Engineer: The target is bacterial cytochrome c554: MLKKVLITAIFFAGFSLSTFAQDFGYIGVDKCSMCHKSEKQGEQLKIWKASKHANAFKTLQSDKAKEIASKMGIADASKAKECLVCHASGYNVDAKLLDAKFSVEDGVQCETCHGPGSEYKSMKVMKSREESVKNGLKVWNNEEEIKKMCVTCHNEKSPTYKGFDFAKNYNEIKHNIPKN

The starting minibinder is: QEPLDDAFMDRMLDYLKSLLRENGVDWDDLQIDPPLEGETAEEFFERVTREARALIAAKKAAA

A model of the two together, with the target as the first chain:
């Protein structure tokens, strides 16, 4: 009789699942766009659509990406965790935390930078910066904090990395704060 | 009056995207101002739908 196996089985049976009441979920760019596309709000959707972030997933399906994946021994870059960690939002998130309208195929979305939006998306919360931050909105106090976030993906782990000009690249994708 | 909750916003998003797509209009072209102070869910929906139909009509006139 394997005593170690019996102890392990009893140990598994002894753990009760304590579900945490508050996990933040990803809602996707389409739901964000309901309120974040107008000129009065700062045109966040328009600016994002013009950026390379909106096409980050599709880039993994290009001929160039197929060549890179082949050299790395990766069968399909668009399904590989090594690629999706930077080319998509929510690639490694439990399905129960992904809204029905969320799609990995939308690339690097709002929630990649700002955090999962399920608890800050409401009008009551969104009108208060303090309440939004309490409910999972990521904000920054200066450009150094923003740069630290950017370089978590814009670094030498990228097979096409040739350096990162923060000032130029941030200026191309930054958007105004909505006036609520 | 129906509240502006997630279910309402989801139905509204689906409707508006389908309406624009059926008429060959890009979702990005529709301007949506957030709900106004005191605006009900039904008033918000009617306002944005009116704006969407006006955009469709403008696009057809330009064709």
């Amino acid at each position: 009789m394997l005593k170690k196996v019996l102890i392990t089985a009893i140990f598994f049976a002894g753990f009760s699942l304590s579900t945490f009441a508050q996990d933040f979920g990803y809602i996707g760019v389409d739901k964000c766009s309901m309120c974040h596309k107008s000129e009065k709000q700062g045109e966040q959707l328009k600016i994002w659509k013009a950026s390379k972030h909106a096409n980050a997933f599709k880039t993994l399906q290009s001929d160039k990406a197929k060549e890179i994946a082949s050299k790395m021994g990766i069968a399909d870059a668009s399904k590989a965790k090594e690629c999706l960690v930077c080319h998509a939002s929510g690639y490694n998130v439990d399905a129960k935390l992904l809204d029905a309208k969320f799609s990995v195929e939308d690339g690097v979305q709002c929630e990649t930078c700002h955090g999962p939006g399920s608890e800050y998306k409401s009008m009551k919360v969104m009108k208060s910066r303090e309440e939004s931050v309490k409910n999972g909105l990521k904000v920054w106090n200066n450009e150094e904090e923003i740069k630290k976030m950017c370089v978590t993906c814009h670094n030498e782990k990228s097979p096409t990395y040739k350096g990162f000009d923060f000032a130029k690249n941030y200026n191309e994708i930054k958007h105004n704060i909505p006036k609520n | 009056q129906e509240p502006l909750d997630d279910a309402f916003m989801d139905r509204m998003l689906d409707y508006l995207k389908s309406l624009l797509r059926e008429n060959g209009v890009d979702w990005d072209d529709l301007q949506i101002d957030p709900p106004l102070e005191g605006e009900t869910a039904e008033e918000f929906f009617e306002r944005v739908t009116r704006e969407a139909r006006a955009l469709i009509a403008a696009k057809k006139a330009a064709a």

Analyst: All structures and binding effects here are predicted by a model, not measured in experiments.

Engineer: What does M9N+L13Q do? Binder Met9 and Leu13 both rest on target Met34, and Leu13 also meets target Asp30, Lys31 and Lys101.

Analyst: The mutant ranks lower than the start, and the model cannot place it reliably. Polar amides probably make a poor cover for the hydrophobic side chain of target Met34.

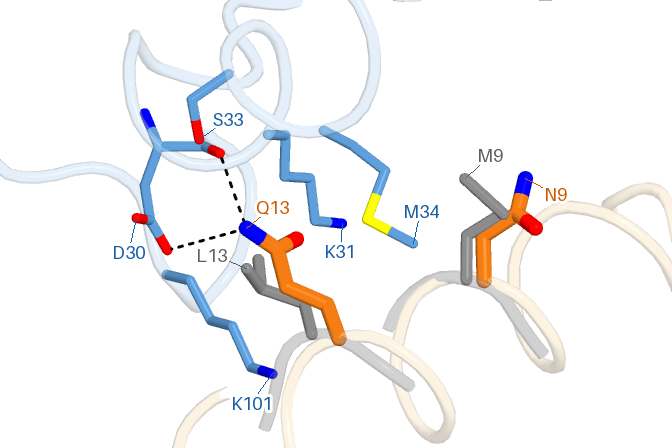
M9N+L13Q near target Asp30, Lys31, Met34 and Lys101, with old side chains gray, new ones orange and target residues blue. These views use one predicted model apiece and draw its polar contacts as dashes; the text goes by what most predictions agree on, which may be fewer bonds.

Engineer: And D6N+M12F+I32V? Binder Asp6 forms a salt bridge with target Lys121, Met12 touches target Met34, and Ile32 lies against target Met34 and Lys37.

Analyst: It scores below the start, with no dependable binding position. A lost charge pair or an altered fit around target Met34 could be responsible, but the mutations cannot be separated.

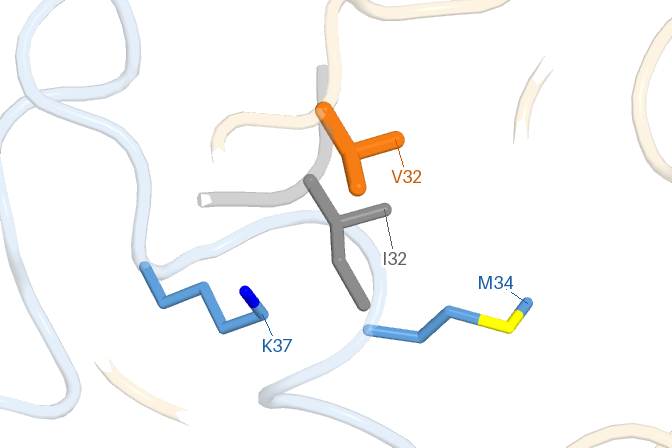
I32V beside target Met34 and Lys37.

Engineer: What about D28V, where the binder's loop aspartate leans on target Lys49?

Analyst: Predicted binding is essentially unchanged, so the start stays. Valine touches target Leu45 and Lys46 instead, apparently an even trade.

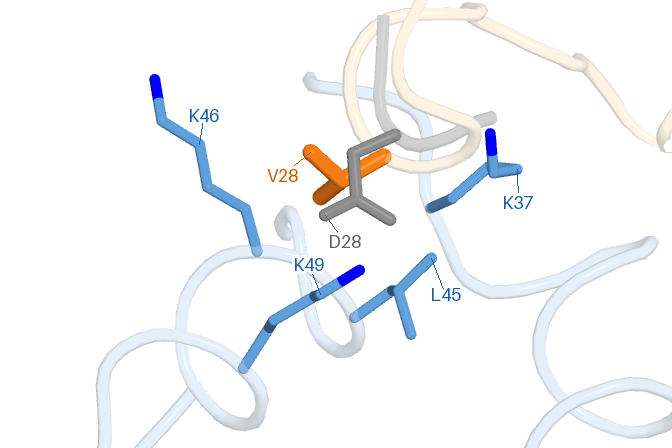
D28V near target Leu45, Lys46 and Lys49.

Engineer: Suppose it comes as D28V+Q31P+I32F? Binder Gln31 hydrogen-bonds to the backbone of target Glu39, next to Ile32 on target Met34 and Lys37.

Analyst: That ranks higher and becomes the best design so far. Binder Val28 meets target Leu45, Lys46 and Lys49, Pro31 grazes target Lys37 and Ser38, and Phe32 keeps isoleucine's partners. Binder Asp33 trades its salt bridge with target Lys40 for a hydrogen bond to Ser38, while binder Asp6 and Met9 reach target Lys31. Proline may stiffen the loop and phenylalanine may fill more space, though neither is isolated here.

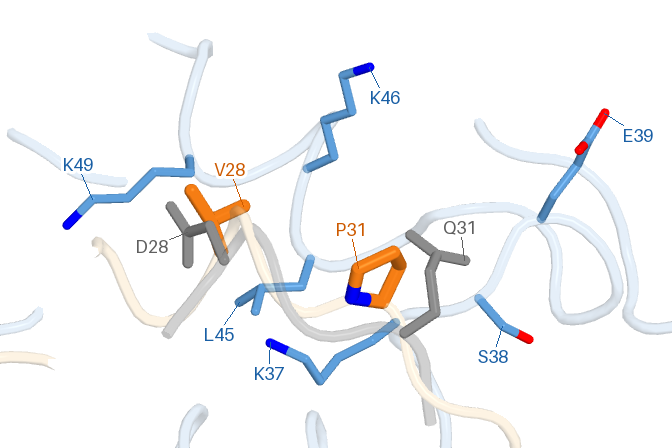
D28V and Q31P with target Lys37, Ser38, Glu39, Leu45, Lys46 and Lys49.

Engineer: How does W27K fare on that design? Binder Trp27 lies against target Met34 and Lys37, hydrogen-bonds to target Ser33, and has a backbone hydrogen bond with Lys37.

Analyst: By the model, it is far less likely to bind, and no trustworthy complex emerges. A flexible lysine presumably cannot replace the broad ring, and it brings positive charge toward target Lys37.

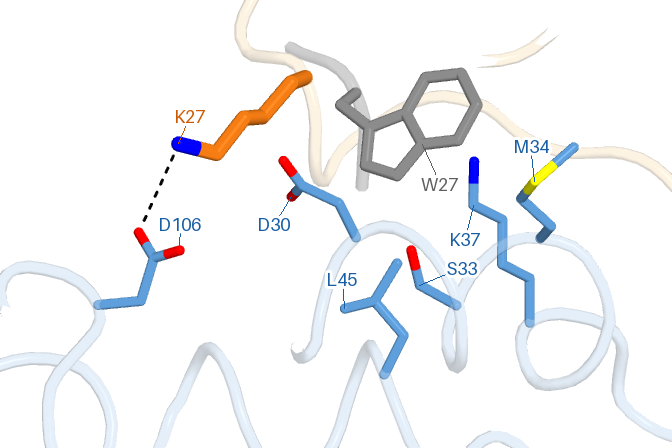
W27K among target Asp30, Ser33, Met34 and Lys37.

Engineer: What of V28F+P34I+P35M? Binder Val28 touches target Leu45, Lys46 and Lys49, Pro34 meets target Cys35 and Gln41, and Pro35 meets target Met123.

Analyst: The predicted effect is strongly negative, and the binder's placement is uncertain. Losing both prolines may loosen the loop, or the larger side chains may crowd the target. No single mutation can be blamed.

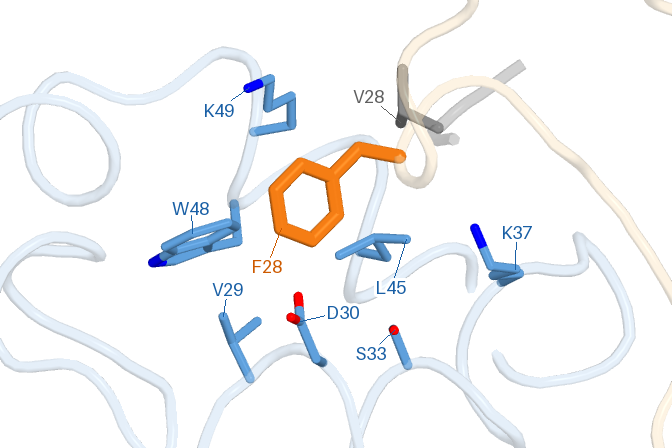
V28F near target Leu45, Trp48 and Lys49.

Engineer: And D6H+P34W? Binder Asp6 now pairs with target Lys31 and Lys121 while sitting near target Asp99, and Pro34 rests on target Cys35 and Gln41.

Analyst: It ranks far lower, with no reliable arrangement to inspect. Tryptophan might be too bulky for proline's place, but histidine also gives up the negative charge behind those salt bridges.

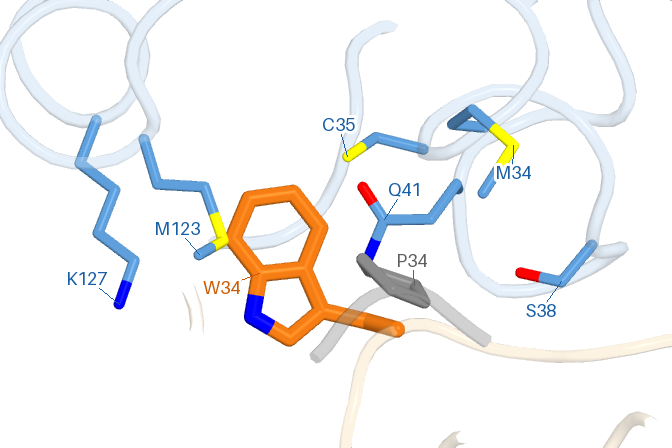
P34W near target Cys35, Gln41 and Met123.

Engineer: What happens with M9F+L13F? Both binder residues currently touch target Lys31 and Met34, and Leu13 also reaches target Asp30.

Analyst: It scores about level with the best design so far and is not kept. Both rings contact target Met34, and binder Phe13 also meets target Asp30 and Lys101. Given the earlier polar pair, hydrophobic character seems to matter more here than exact shape.

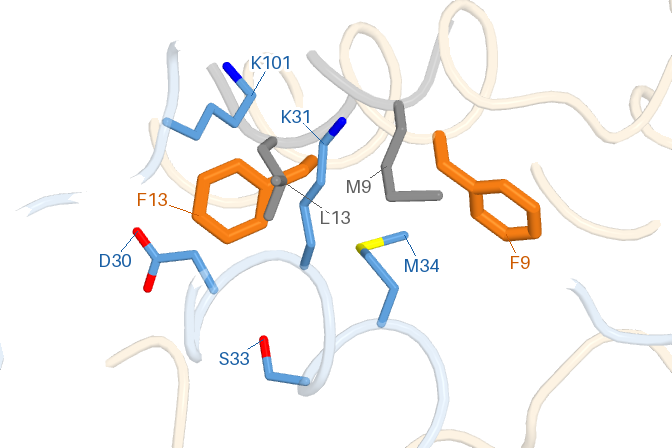
M9F+L13F with target Asp30, Lys31, Met34 and Lys101.

Engineer: What about A7E+F45R? Binder Ala7 is in the first helix and Phe45 in the second, neither in steady contact with the target.

Analyst: This is predicted to improve binding greatly, and both mutations carry forward. Neither new residue makes a lasting target contact. Binder Asp10 is no longer close to the like-charged target Asp99, while binder Asp6 and Met9 let go of target Lys31. These contacts do not explain so large a gain.

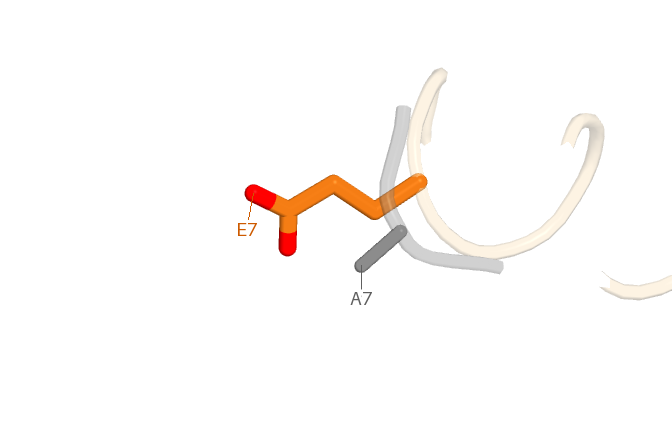
A7E, with the old binder laid onto the new pose and no target residue near enough to draw.

Engineer: How about L13G+L30T? Binder Leu13 spans target Asp30, Lys31, Met34 and Lys101, and binder Leu30 has a backbone hydrogen bond with target Lys37.

Analyst: The mutant scores far below the best design so far. Binder Thr30 keeps that bond and adds another to target Lys37, but Gly13 only brushes target Met34. Binder Phe32 also leaves Met34, and binder Lys17 loses its salt bridge to target Asp30. Glycine plausibly leaves a gap and weakens the helix, although threonine may share the blame.

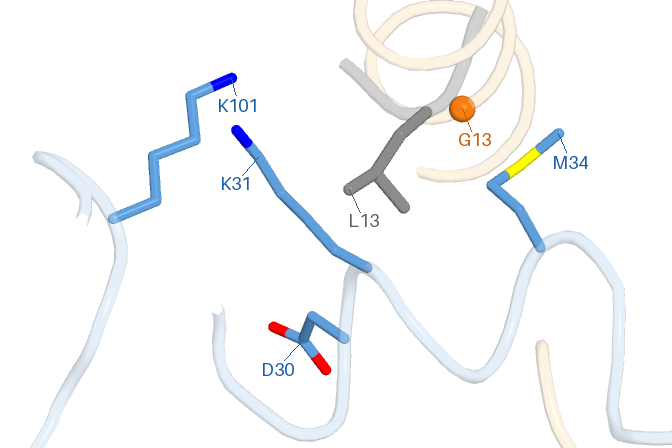
L13G facing target Asp30, Lys31, Met34 and Lys101.

Engineer: And D6W? By now binder Asp6 only skims target Lys121 and Ser122.

Analyst: The predicted effect is positive, making this the best design so far. Binder Trp6 lies against target Lys31, Met34 and Lys121 and hydrogen-bonds to the Lys121 backbone. Binder Leu4 gains contact with target Met123, and binder Glu37 pairs with target Lys127. The ring probably helps by covering the methionine and the lysines' hydrocarbon stems.

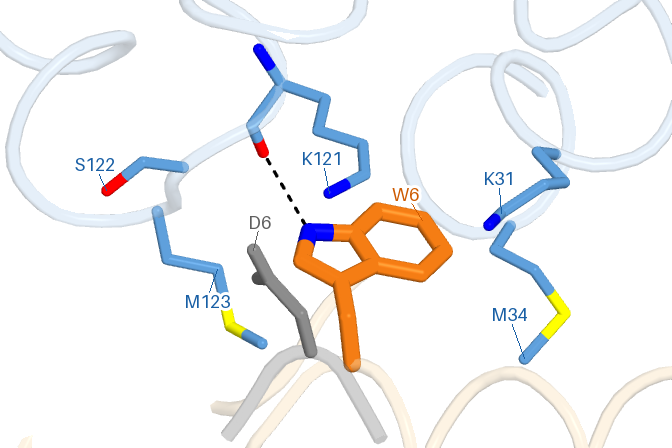
D6W among target Lys31, Met34, Lys121 and Ser122.

Engineer: What does L30K do, given binder Leu30's backbone hydrogen bond with target Lys37?

Analyst: It is predicted to impair binding severely. The bond survives, so the contacts offer no explanation. Repulsion from target Lys37 is possible, or leucine may support the loop's shape, which would also fit the threonine mutant.

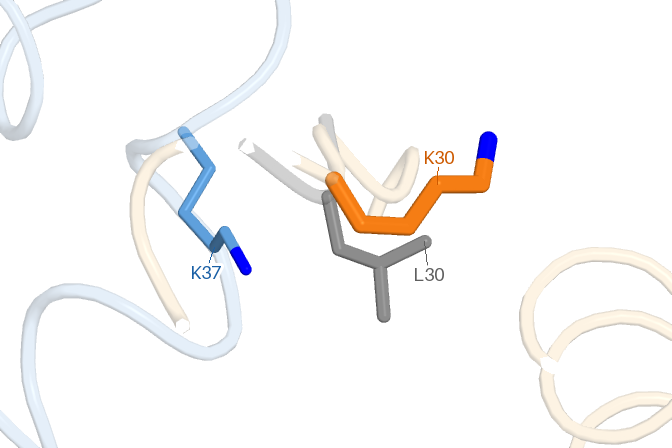
L30K beside target Lys37.

Engineer: What about F32Y, where the binder's ring sits on target Met34 and Lys37?

Analyst: That ranks lower. Tyrosine keeps both contacts and adds a hydrogen bond to the backbone of target Met34. However, binder Trp27 and Phe44 lose touch with that methionine, and Trp27 loses its hydrogen bond to target Ser33. Accommodating the hydroxyl seems to cost the neighbours more than it earns.

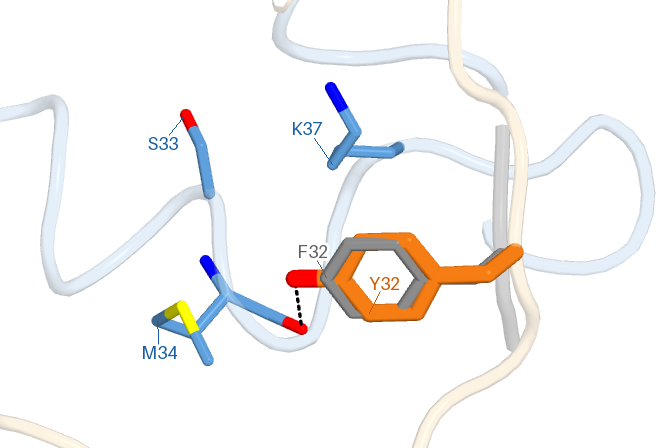
F32Y with target Ser33, Met34 and Lys37.

Engineer: And L4F+D14N+V28L? Binder Leu4 touches target Met123, Asp14 pairs with target Lys101, and Val28 meets target Leu45 and Lys46.

Analyst: The model finds it much less likely to bind. Binder Phe4 hardly reaches target Met123, Asn14 holds target Lys101 by a hydrogen bond instead of a salt bridge, and Leu28 touches target Leu45 and Lys49. Binder Asp26 gains a salt bridge with target Lys49, but Glu37 loses its own, and Trp27 switches its hydrogen bond from target Ser33 to Asp30. The cost may be spread across these changes.

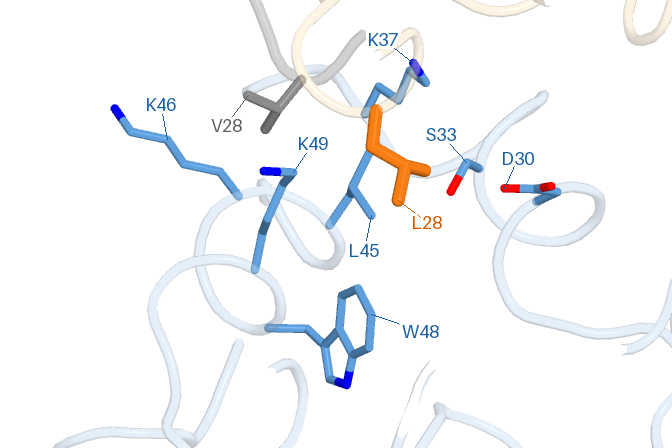
V28L near target Leu45, Lys46 and Lys49.

Engineer: How does F44A fare? Binder Phe44 reaches target Met34 from the second helix.

Analyst: It ranks far lower. Alanine has no steady target contact, and binder Leu4 loses target Met123, though binder Met12 now touches target Met34. The ring likely completes the hydrophobic cluster there and may also brace the binder's core.

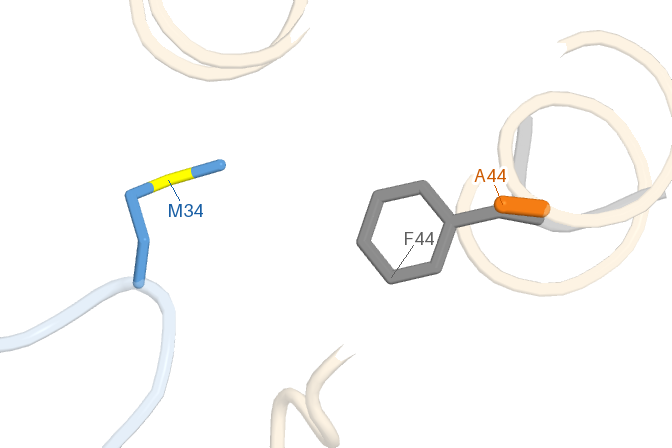
F44A opposite target Met34.

Engineer: What about E37A? Binder Glu37 forms a salt bridge with target Lys127.

Analyst: The predicted effect is roughly neutral, so glutamate stays. The bridge disappears, suggesting it adds little, as is common for charge pairs exposed to water.

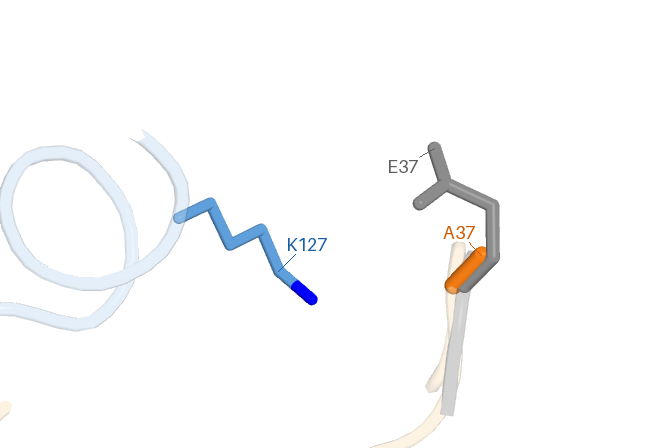
E37A near target Lys127.

Engineer: Which design comes out best overall?

Analyst: The one carrying D6W+A7E+D28V+Q31P+I32F+F45R, which ranks far higher than the start and has a confidently predicted interface: QEPLDWEFMDRMLDYLKSLLRENGVDWVDLPFDPPLEGETAEEFRERVTREARALIAAKKAAA

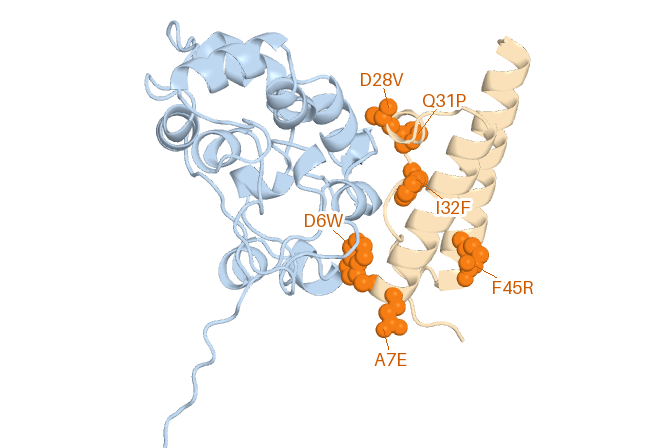
The final complex, with the target pale blue, the binder pale orange and side chains that differ from the start as orange spheres.

Engineer: So what does this target want from a binder?

Analyst: The predictions favor a hydrophobic enclosure around target Met34, built from binder aromatics Trp6, Trp27, Phe32 and Phe44, with sizeable nonpolar residues at 9 and 13. At its edge, binder Asp10, Asp14 and Lys17 pair with target Lys31, Lys101 and Asp30, respectively.

In the binder's loop, they favor keeping Leu30, along with Val28, Pro31, Pro34 and Pro35, though support for those four comes only from combined mutations. Binder Glu7 and Arg45 are favored as a pair despite lacking steady contacts, while Glu37 looks dispensable.

They argue against making binder positions 9 and 13 both polar, putting lysine at 27 or 30, shrinking Phe44, or adding a hydroxyl to Phe32 at the expense of the packing around target Met34.